Our target was a NifU family protein from a Candidatus Bathyarchaeota archaeon.

The target sequence: MYERVRRVLDEKVTPLLRAEGGFIKLIDVSEDGRVLVEMGGACAGCPFKQLTIKGFVERLVKQEVPEVREVQVLA

The starting nanobody, numbered sequentially along its chain: DVQLVESGGGLVQAGGSLRVSCAASGRTDSILAMGWFRQAPGKEREFVAAIEWYFGDTYYADSVKGRFTISRDSAKNTVYLQMNSLKPEDTAVYYCAAVTSFSALPYTREEIYNYWGQGTQVTVSS

Predicted starting complex, target first:
Amino acid sequence: MYERVRRVLDEKVTPLLRAEGGFIKLIDVSEDGRVLVEMGGACAGCPFKQLTIKGFVERLVKQEVPEVREVQVLA
Amino acid sequence: DVQLVESGGGLVQAGGSLRVSCAASGRTDSILAMGWFRQAPGKEREFVAAIEWYFGDTYYADSVKGRFTISRDSAKNTVYLQMNSLKPEDTAVYYCAAVTSFSALPYTREEIYNYWGQGTQVTVSS
Repeated sequence: MYERVRRVLDEKVTPLLRAEGGFIKLIDVSEDGRVLVEMGGACAGCPFKQLTIKGFVERLVKQEVPEVREVQVLA
Repeated sequence: DVQLVESGGGLVQAGGSLRVSCAASGRTDSILAMGWFRQAPGKEREFVAAIEWYFGDTYYADSVKGRFTISRDSAKNTVYLQMNSLKPEDTAVYYCAAVTSFSALPYTREEIYNYWGQGTQVTVSS
């Protein structure tokens, strides 16, 4: 599961975030489908935009890796 | 550094159909959505339709619902607008546009679209 989630983030999410000066880092994937990520860069001080990005990432990861139940952003 | 090229515009009689296309090139891996806007002479540019690139959800202006269909071919980085039951009121320059930045604003808002095509003329004669 970890490698499949990492591949989605690297291939599809990272290019979108880098276009905006942002980054995403995979921290952990639990066996029960909880994904923990770190996000930052140019959007770090824009909480509403960060929430929009989290929603996009969660929907995309669930679409590509159906075993994923949720994506959480490290505080 | 996304380029958008519209094609397929022209003259058509009322009640007819026309399909316009928009091909994207350049940094197309940054595209989140694509849409169509139109501007008739002397009027403000208005939203027509949009499609989310990765999820496929579609959005339409009320004036075109049931008559126009937006679709995409992701392998070709191309979006299409199938326009049926055309009316003289549909006469306008049709602009393709691409969203490349995340926003909470709806796809009806011009300001979220980062790149625009040159436009293609659609003329519907009575």

Every structure and every effect on binding that follows came from computation, and none was measured.

## Round 1: position 30

Due to arginine in place of Ser30, in the binder's CDR1, the predicted interaction was essentially undisturbed. Serine had grazed the target's Leu16 and Ala19, while arginine packed against Ala19. That contact brought no clear benefit, and the starting sequence remained the working design.

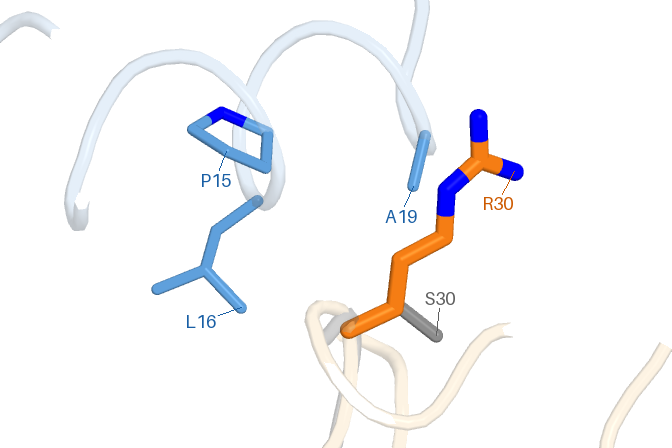
Arginine (orange) in place of Ser30 (gray), with the target's Pro15, Leu16 and Ala19 in blue. These views use one predicted model apiece and draw its polar contacts as dashes; only those that persist from model to model count as bonds in the text.

## Round 2: position 102

For tyrosine in place of Phe102, in CDR3, predicted binding was far lower. Phenylalanine had rested against the target's Leu16, Glu20, Ile53 and Phe56, with its backbone hydrogen-bonded to Glu20. The variant could not be placed reliably, perhaps because the added hydroxyl was unwelcome in that largely hydrophobic setting. Phenylalanine stayed.

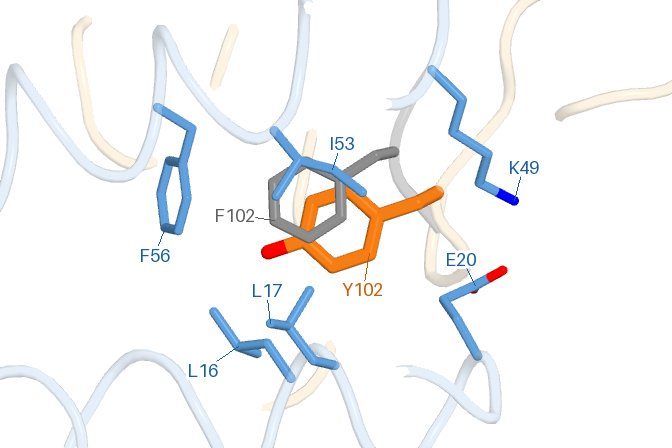
Tyrosine in place of Phe102, near the target's Leu16, Glu20, Ile53 and Phe56.

## Round 3: position 29

Tryptophan in place of Asp29, in CDR1: a better binder, by prediction. Aspartate had only brushed the target's Pro15 and Leu16, whereas tryptophan lay against both and against Ala19. A broad indole ring presumably suited this nonpolar stretch of helix better than a short, charged side chain. Trp29 entered the working design.

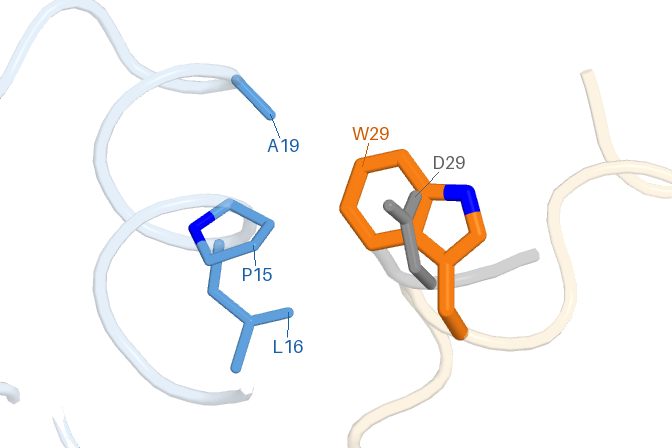
Tryptophan in place of Asp29, with the target's Pro15, Leu16 and Ala19.

## Round 4: position 55

Due to glutamine in place of Phe55, in CDR2, the modelled interaction was severely undermined. The ring had packed against the target's Phe56, Arg59 and Leu60, and without it no dependable complex emerged. A flexible, polar amide was probably a poor stand-in on that surface, so we kept Phe55.

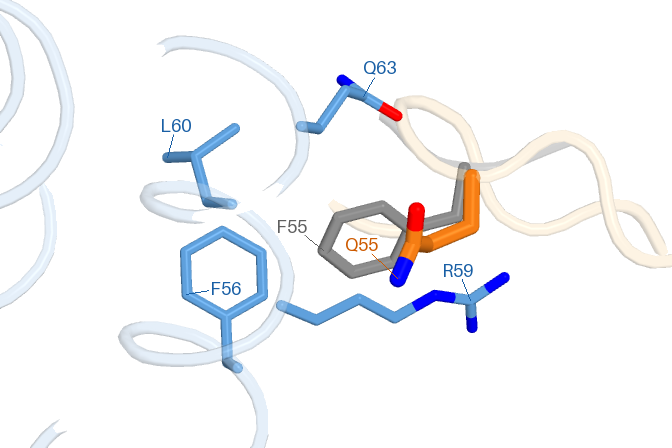
Glutamine in place of Phe55, overlaid on the earlier pose with the target's Phe56, Arg59, Leu60 and Gln63.

## Round 5: position 29

For leucine in place of Trp29, computed binding was lower. Tryptophan had covered the target's Pro15, Leu16 and Ala19, but leucine held only Pro15. Hydrophobicity alone was apparently not enough, and the breadth of the ring seemed to matter. Trp29 remained.

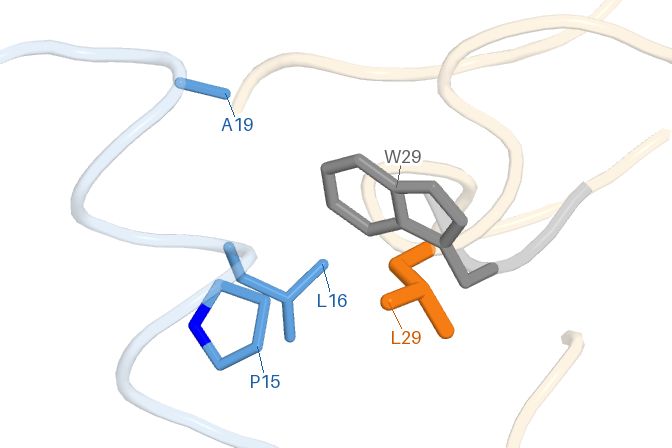
Leucine in place of Trp29, beside the target's Pro15, Leu16 and Ala19.

## Round 6: position 102

Glycine in place of Phe102: a much worse binder in the prediction. In the working design, the ring sat among the target's Leu16, Glu20, Lys49, Ile53 and Phe56. Glycine gave no trustworthy pose, probably because it removed all that packing and loosened the loop as well. We discarded it.

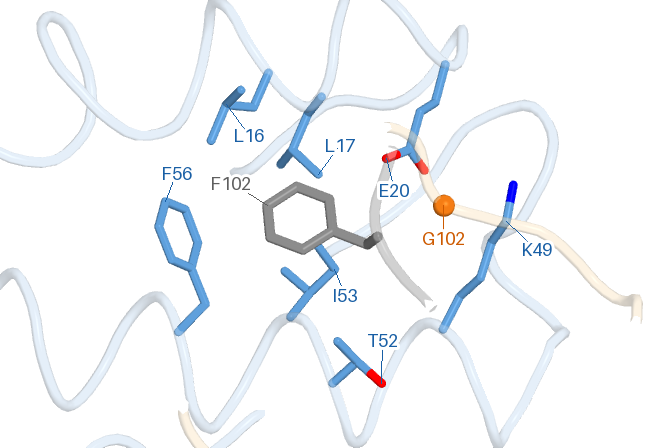
Glycine in place of Phe102, among the target's Leu16, Glu20, Lys49, Ile53 and Phe56.

## Round 7: position 54

Due to serine in place of Tyr54, in CDR2, the predicted interaction was badly weakened. Tyrosine had leaned on the target's Leu16 and Phe56, while the serine variant's placement was uncertain. Serine may simply have been too short to reach the target. The working design kept its tyrosine.

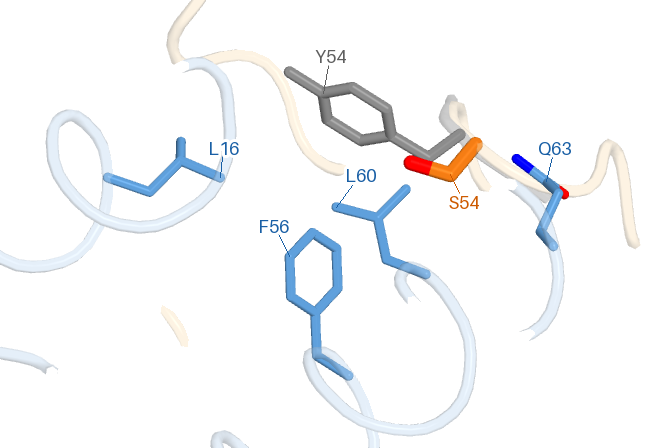
Serine in place of Tyr54, overlaid on the earlier pose near the target's Leu16 and Phe56.

## Round 8: position 101

For arginine in place of Ser101, in CDR3, predicted binding was higher. Serine had scarcely reached the target's Glu20, and arginine packed against it. A long, positive side chain plausibly complemented that acidic residue, although the model showed no salt bridge. We carried Arg101 forward alongside Trp29.

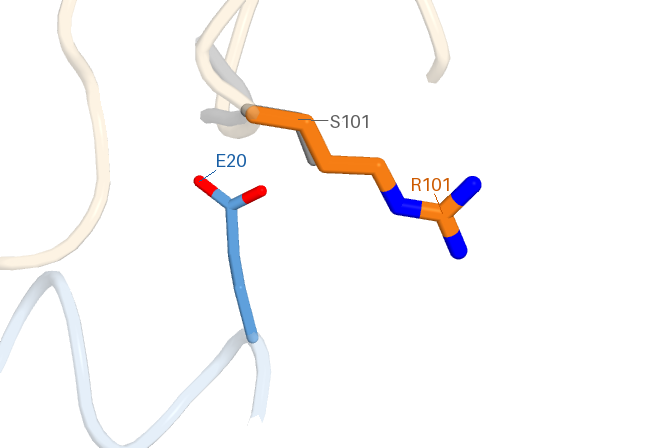
Arginine in place of Ser101, with the target's Glu20.

## Round 9: position 57

Glutamate in place of Asp57, in CDR2: a worse binder, as modelled. Aspartate had formed a salt bridge with the target's Arg59, which glutamate only grazed. The charge was identical, so the extra methylene probably put the carboxylate out of position. Asp57 stayed.

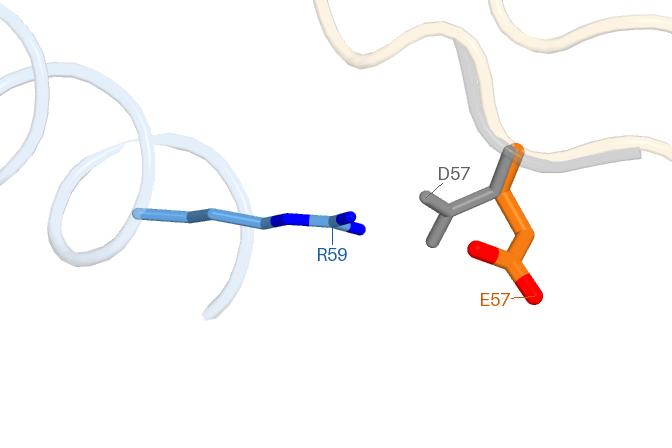
Glutamate in place of Asp57, beside the target's Arg59.

## Round 10: position 102

Due to alanine in place of Phe102, the computed interaction was severely undermined. Phenylalanine had nestled against the target's Leu16, Leu17, Glu20, Ile53 and Phe56, and alanine yielded no reliable complex. Alanine is less flexible than glycine and could in principle still make the backbone hydrogen bond, so the missing ring was the likelier cause. We retained Phe102.

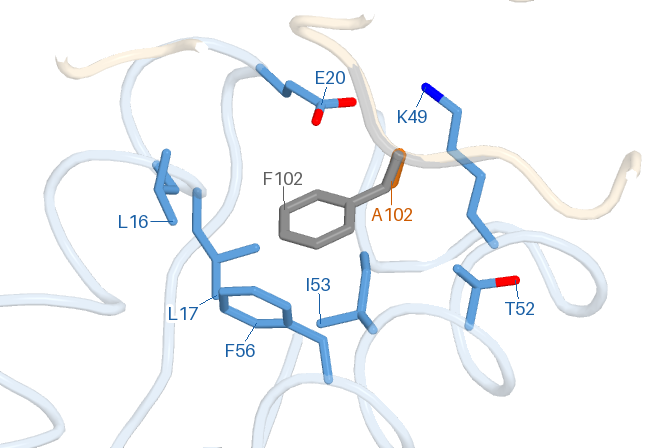
Alanine in place of Phe102, overlaid on the earlier pose with the target's Leu16, Leu17, Glu20, Ile53 and Phe56.

## Round 11: position 29

For arginine in place of Trp29, expected binding was lower. Tryptophan's packing on the target's Pro15 and Leu16 dwindled to a light touch, and a contact gained between the binder's Phe55 and the target's Gln63 did not compensate. Arginine had length but, like leucine, lacked the broad ring this patch seemed to prefer. Tryptophan stayed.

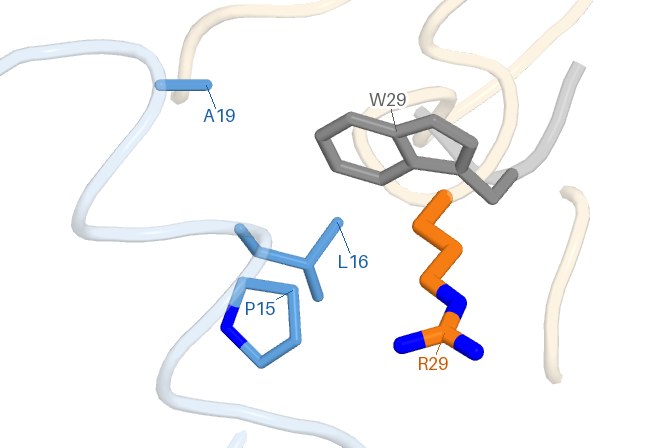
Arginine in place of Trp29, near the target's Pro15, Leu16 and Ala19.

## Round 12: position 55

Isoleucine in place of Phe55: a far worse binder, by prediction. Phenylalanine had lain against the target's Phe56, Arg59 and Leu60, but the variant had no convincing pose. Since a hydrophobic replacement fared poorly just as a polar one had, the flat aromatic shape probably mattered. We kept it.

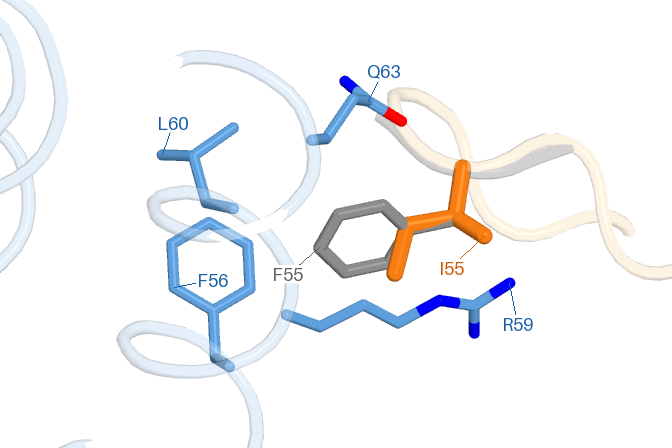
Isoleucine in place of Phe55, overlaid on the earlier pose with the target's Phe56, Arg59 and Leu60.

## Round 13: position 54

Due to glycine in place of Tyr54, the modelled interaction was greatly weakened. With the side chain that had met the target's Leu16 and Phe56 gone, the binder could not be placed with confidence. As with serine, too little reach was a plausible reason. The working design was unchanged.

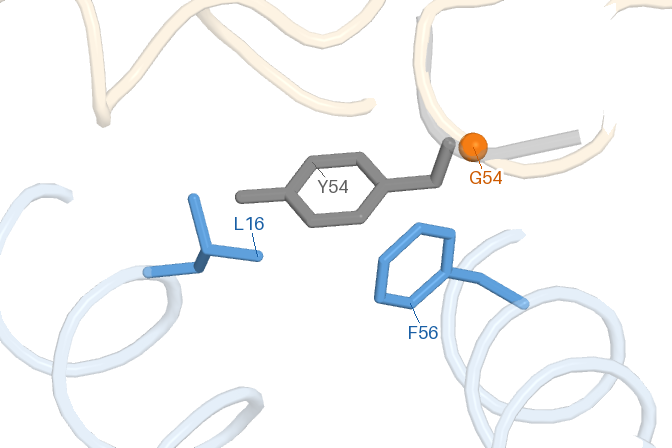
Glycine in place of Tyr54, overlaid on the earlier pose with the target's Leu16 and Phe56.

## Round 14: position 30

For phenylalanine in place of Ser30, predicted binding was far lower. Serine had just skimmed the target's Leu16, while the ring packed on Pro15, Leu16 and Ala19. However, the binder's Arg101 lost its packing on the target's Glu20. A rigid ring beside Trp29 may have shifted the binder in a way that flexible arginine had not, so more local contact did not mean a better interface. Ser30 remained.

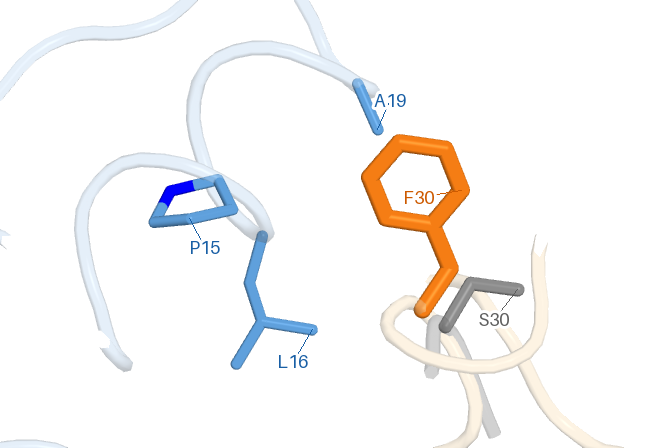
Phenylalanine in place of Ser30, with the target's Pro15, Leu16 and Ala19.

## Round 15: position 100

Valine in place of Thr100, in CDR3: no real change in predicted binding. The two side chains are similar in shape, and each made only glancing contact with the target's Glu20. Trading a hydroxyl for a methyl offered no evident gain, and we kept threonine.

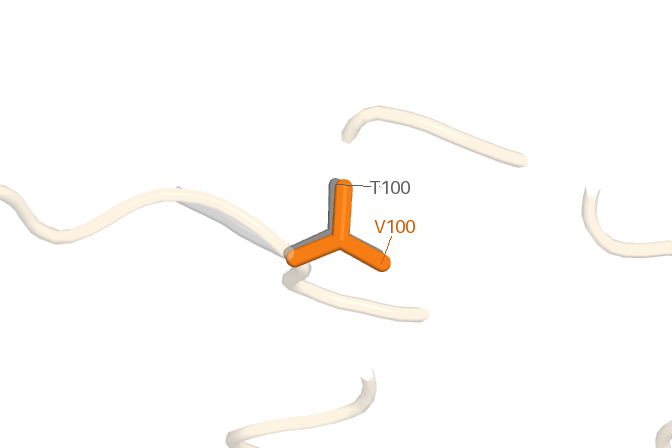
Valine in place of Thr100, with no target residue near enough to be drawn.

## Round 16: position 54

Due to glutamine in place of Tyr54, the predicted interaction was reinforced. Tyrosine had packed on the target's Leu16 and Phe56, while glutamine kept Phe56 and exchanged Leu16 for Leu60. Taken with serine and glycine, this suggested that the position needed reach but not necessarily a ring. The contacts alone did not show why the exchange helped. Gln54 joined the working design.

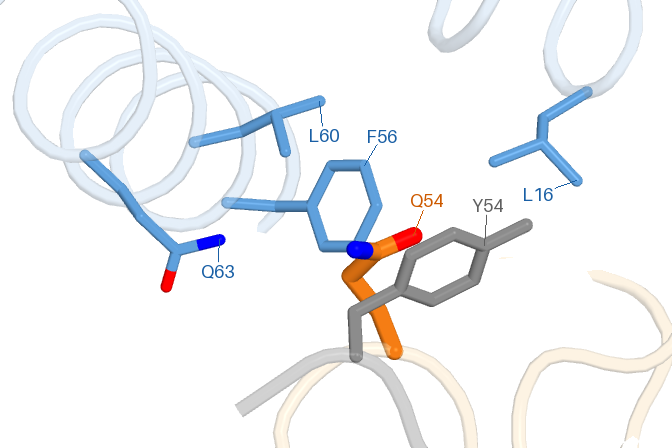
Glutamine in place of Tyr54, with the target's Leu16, Phe56, Leu60 and Gln63.

## Round 17: position 100

For valine in place of Thr100, now alongside Gln54, computed binding was far lower. Threonine still hardly touched the target's Glu20, yet the variant gave no dependable pose. Contacts did not explain this. A substitution tolerated earlier may have depended on its background, or the prediction may have been fragile here. Thr100 stayed.

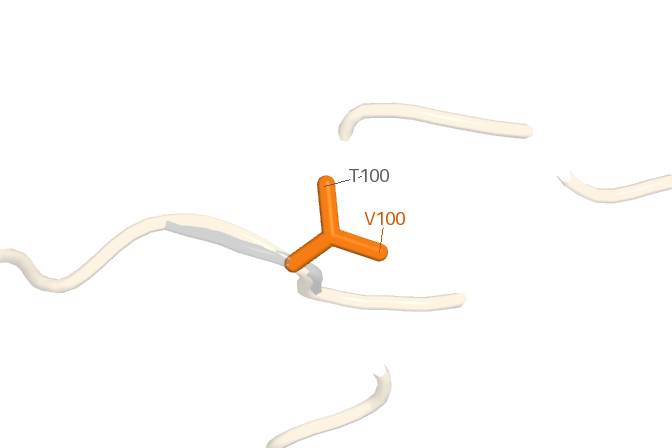
Valine in place of Thr100, overlaid on the earlier pose, with no target residue close enough to draw.

## Round 18: position 102

Glycine in place of Phe102, this time with Arg101 and Gln54 present: a much worse binder, as modelled. Phenylalanine had packed on the target's Leu16, Leu17, Lys49, Ile53 and Phe56, keeping its backbone hydrogen bond to Glu20. Without it, the pose was again unreliable. Gains elsewhere had apparently not made the ring dispensable, and we kept it.

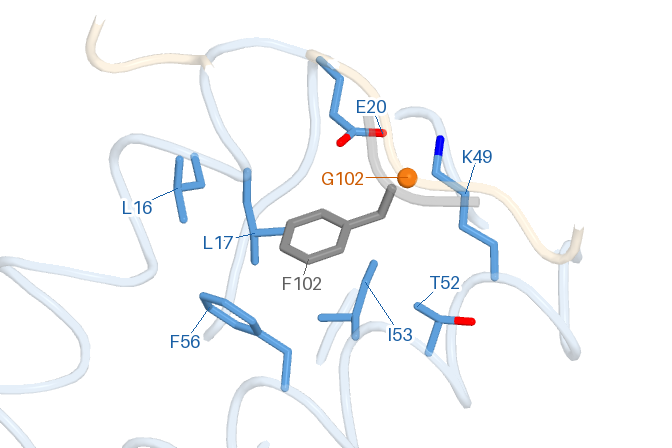
Glycine in place of Phe102, overlaid on the earlier pose with the target's Leu16, Leu17, Lys49, Ile53 and Phe56.

## Round 19: position 30

Due to arginine in place of Ser30, the predicted interaction was again largely undisturbed. Both residues merely brushed the target's Leu16 and Ala19. The binder's Phe55 picked up packing on the target's Gln63, with no clear overall benefit, so serine stayed.

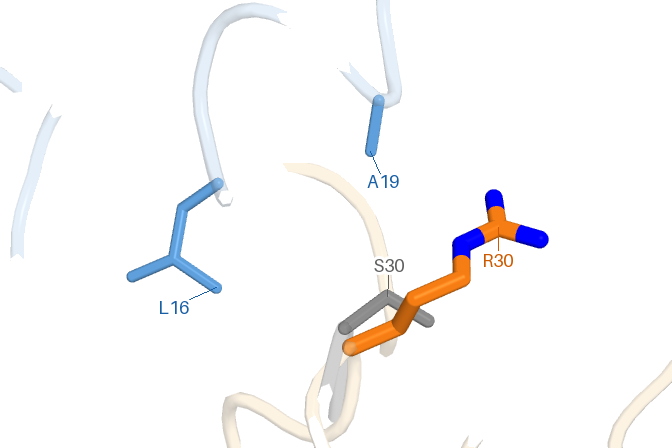
Arginine in place of Ser30, near the target's Leu16 and Ala19.

## The resulting design

The best design carried tryptophan in place of Asp29, glutamine in place of Tyr54 and arginine in place of Ser101. It was predicted to bind far better than the starting nanobody, with a confidently modelled interface.

Its sequence: DVQLVESGGGLVQAGGSLRVSCAASGRTWSILAMGWFRQAPGKEREFVAAIEWQFGDTYYADSVKGRFTISRDSAKNTVYLQMNSLKPEDTAVYYCAAVTRFSALPYTREEIYNYWGQGTQVTVSS

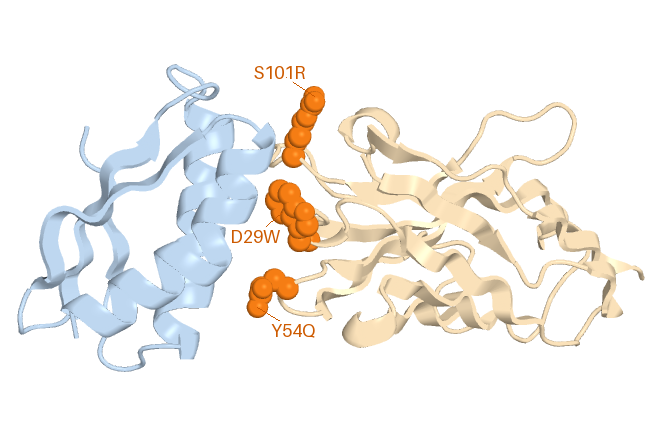
The whole final complex, with the target pale blue, the binder pale orange and the side chains that differ from the start as orange spheres.

So what did this helical, largely hydrophobic site want? The predictions favored phenylalanine at two binder positions: 102, against the target's Leu16, Leu17, Lys49, Ile53 and Phe56, and 55, against its Phe56, Arg59 and Leu60. Around those anchors, they favored a broad tryptophan at 29 over the target's Pro15 and Ala19, and a glutamine at 54 reaching its Phe56 and Leu60. At the charged residues, they preferred arginine at 101 beside the target's Glu20 and a short aspartate at 57 bridging to its Arg59. The binder's Leu32, Ser103 and Ala104 met the target's Leu16, Thr52 and Phe48 respectively, Ser103 through a backbone hydrogen bond, but none of them was varied.

The predictions argued against every replacement tried for either phenylalanine, even tyrosine at 102. They also disfavored very small residues at 54, leucine or arginine at 29, glutamate at 57, phenylalanine at 30, and valine at 100 once Gln54 was present.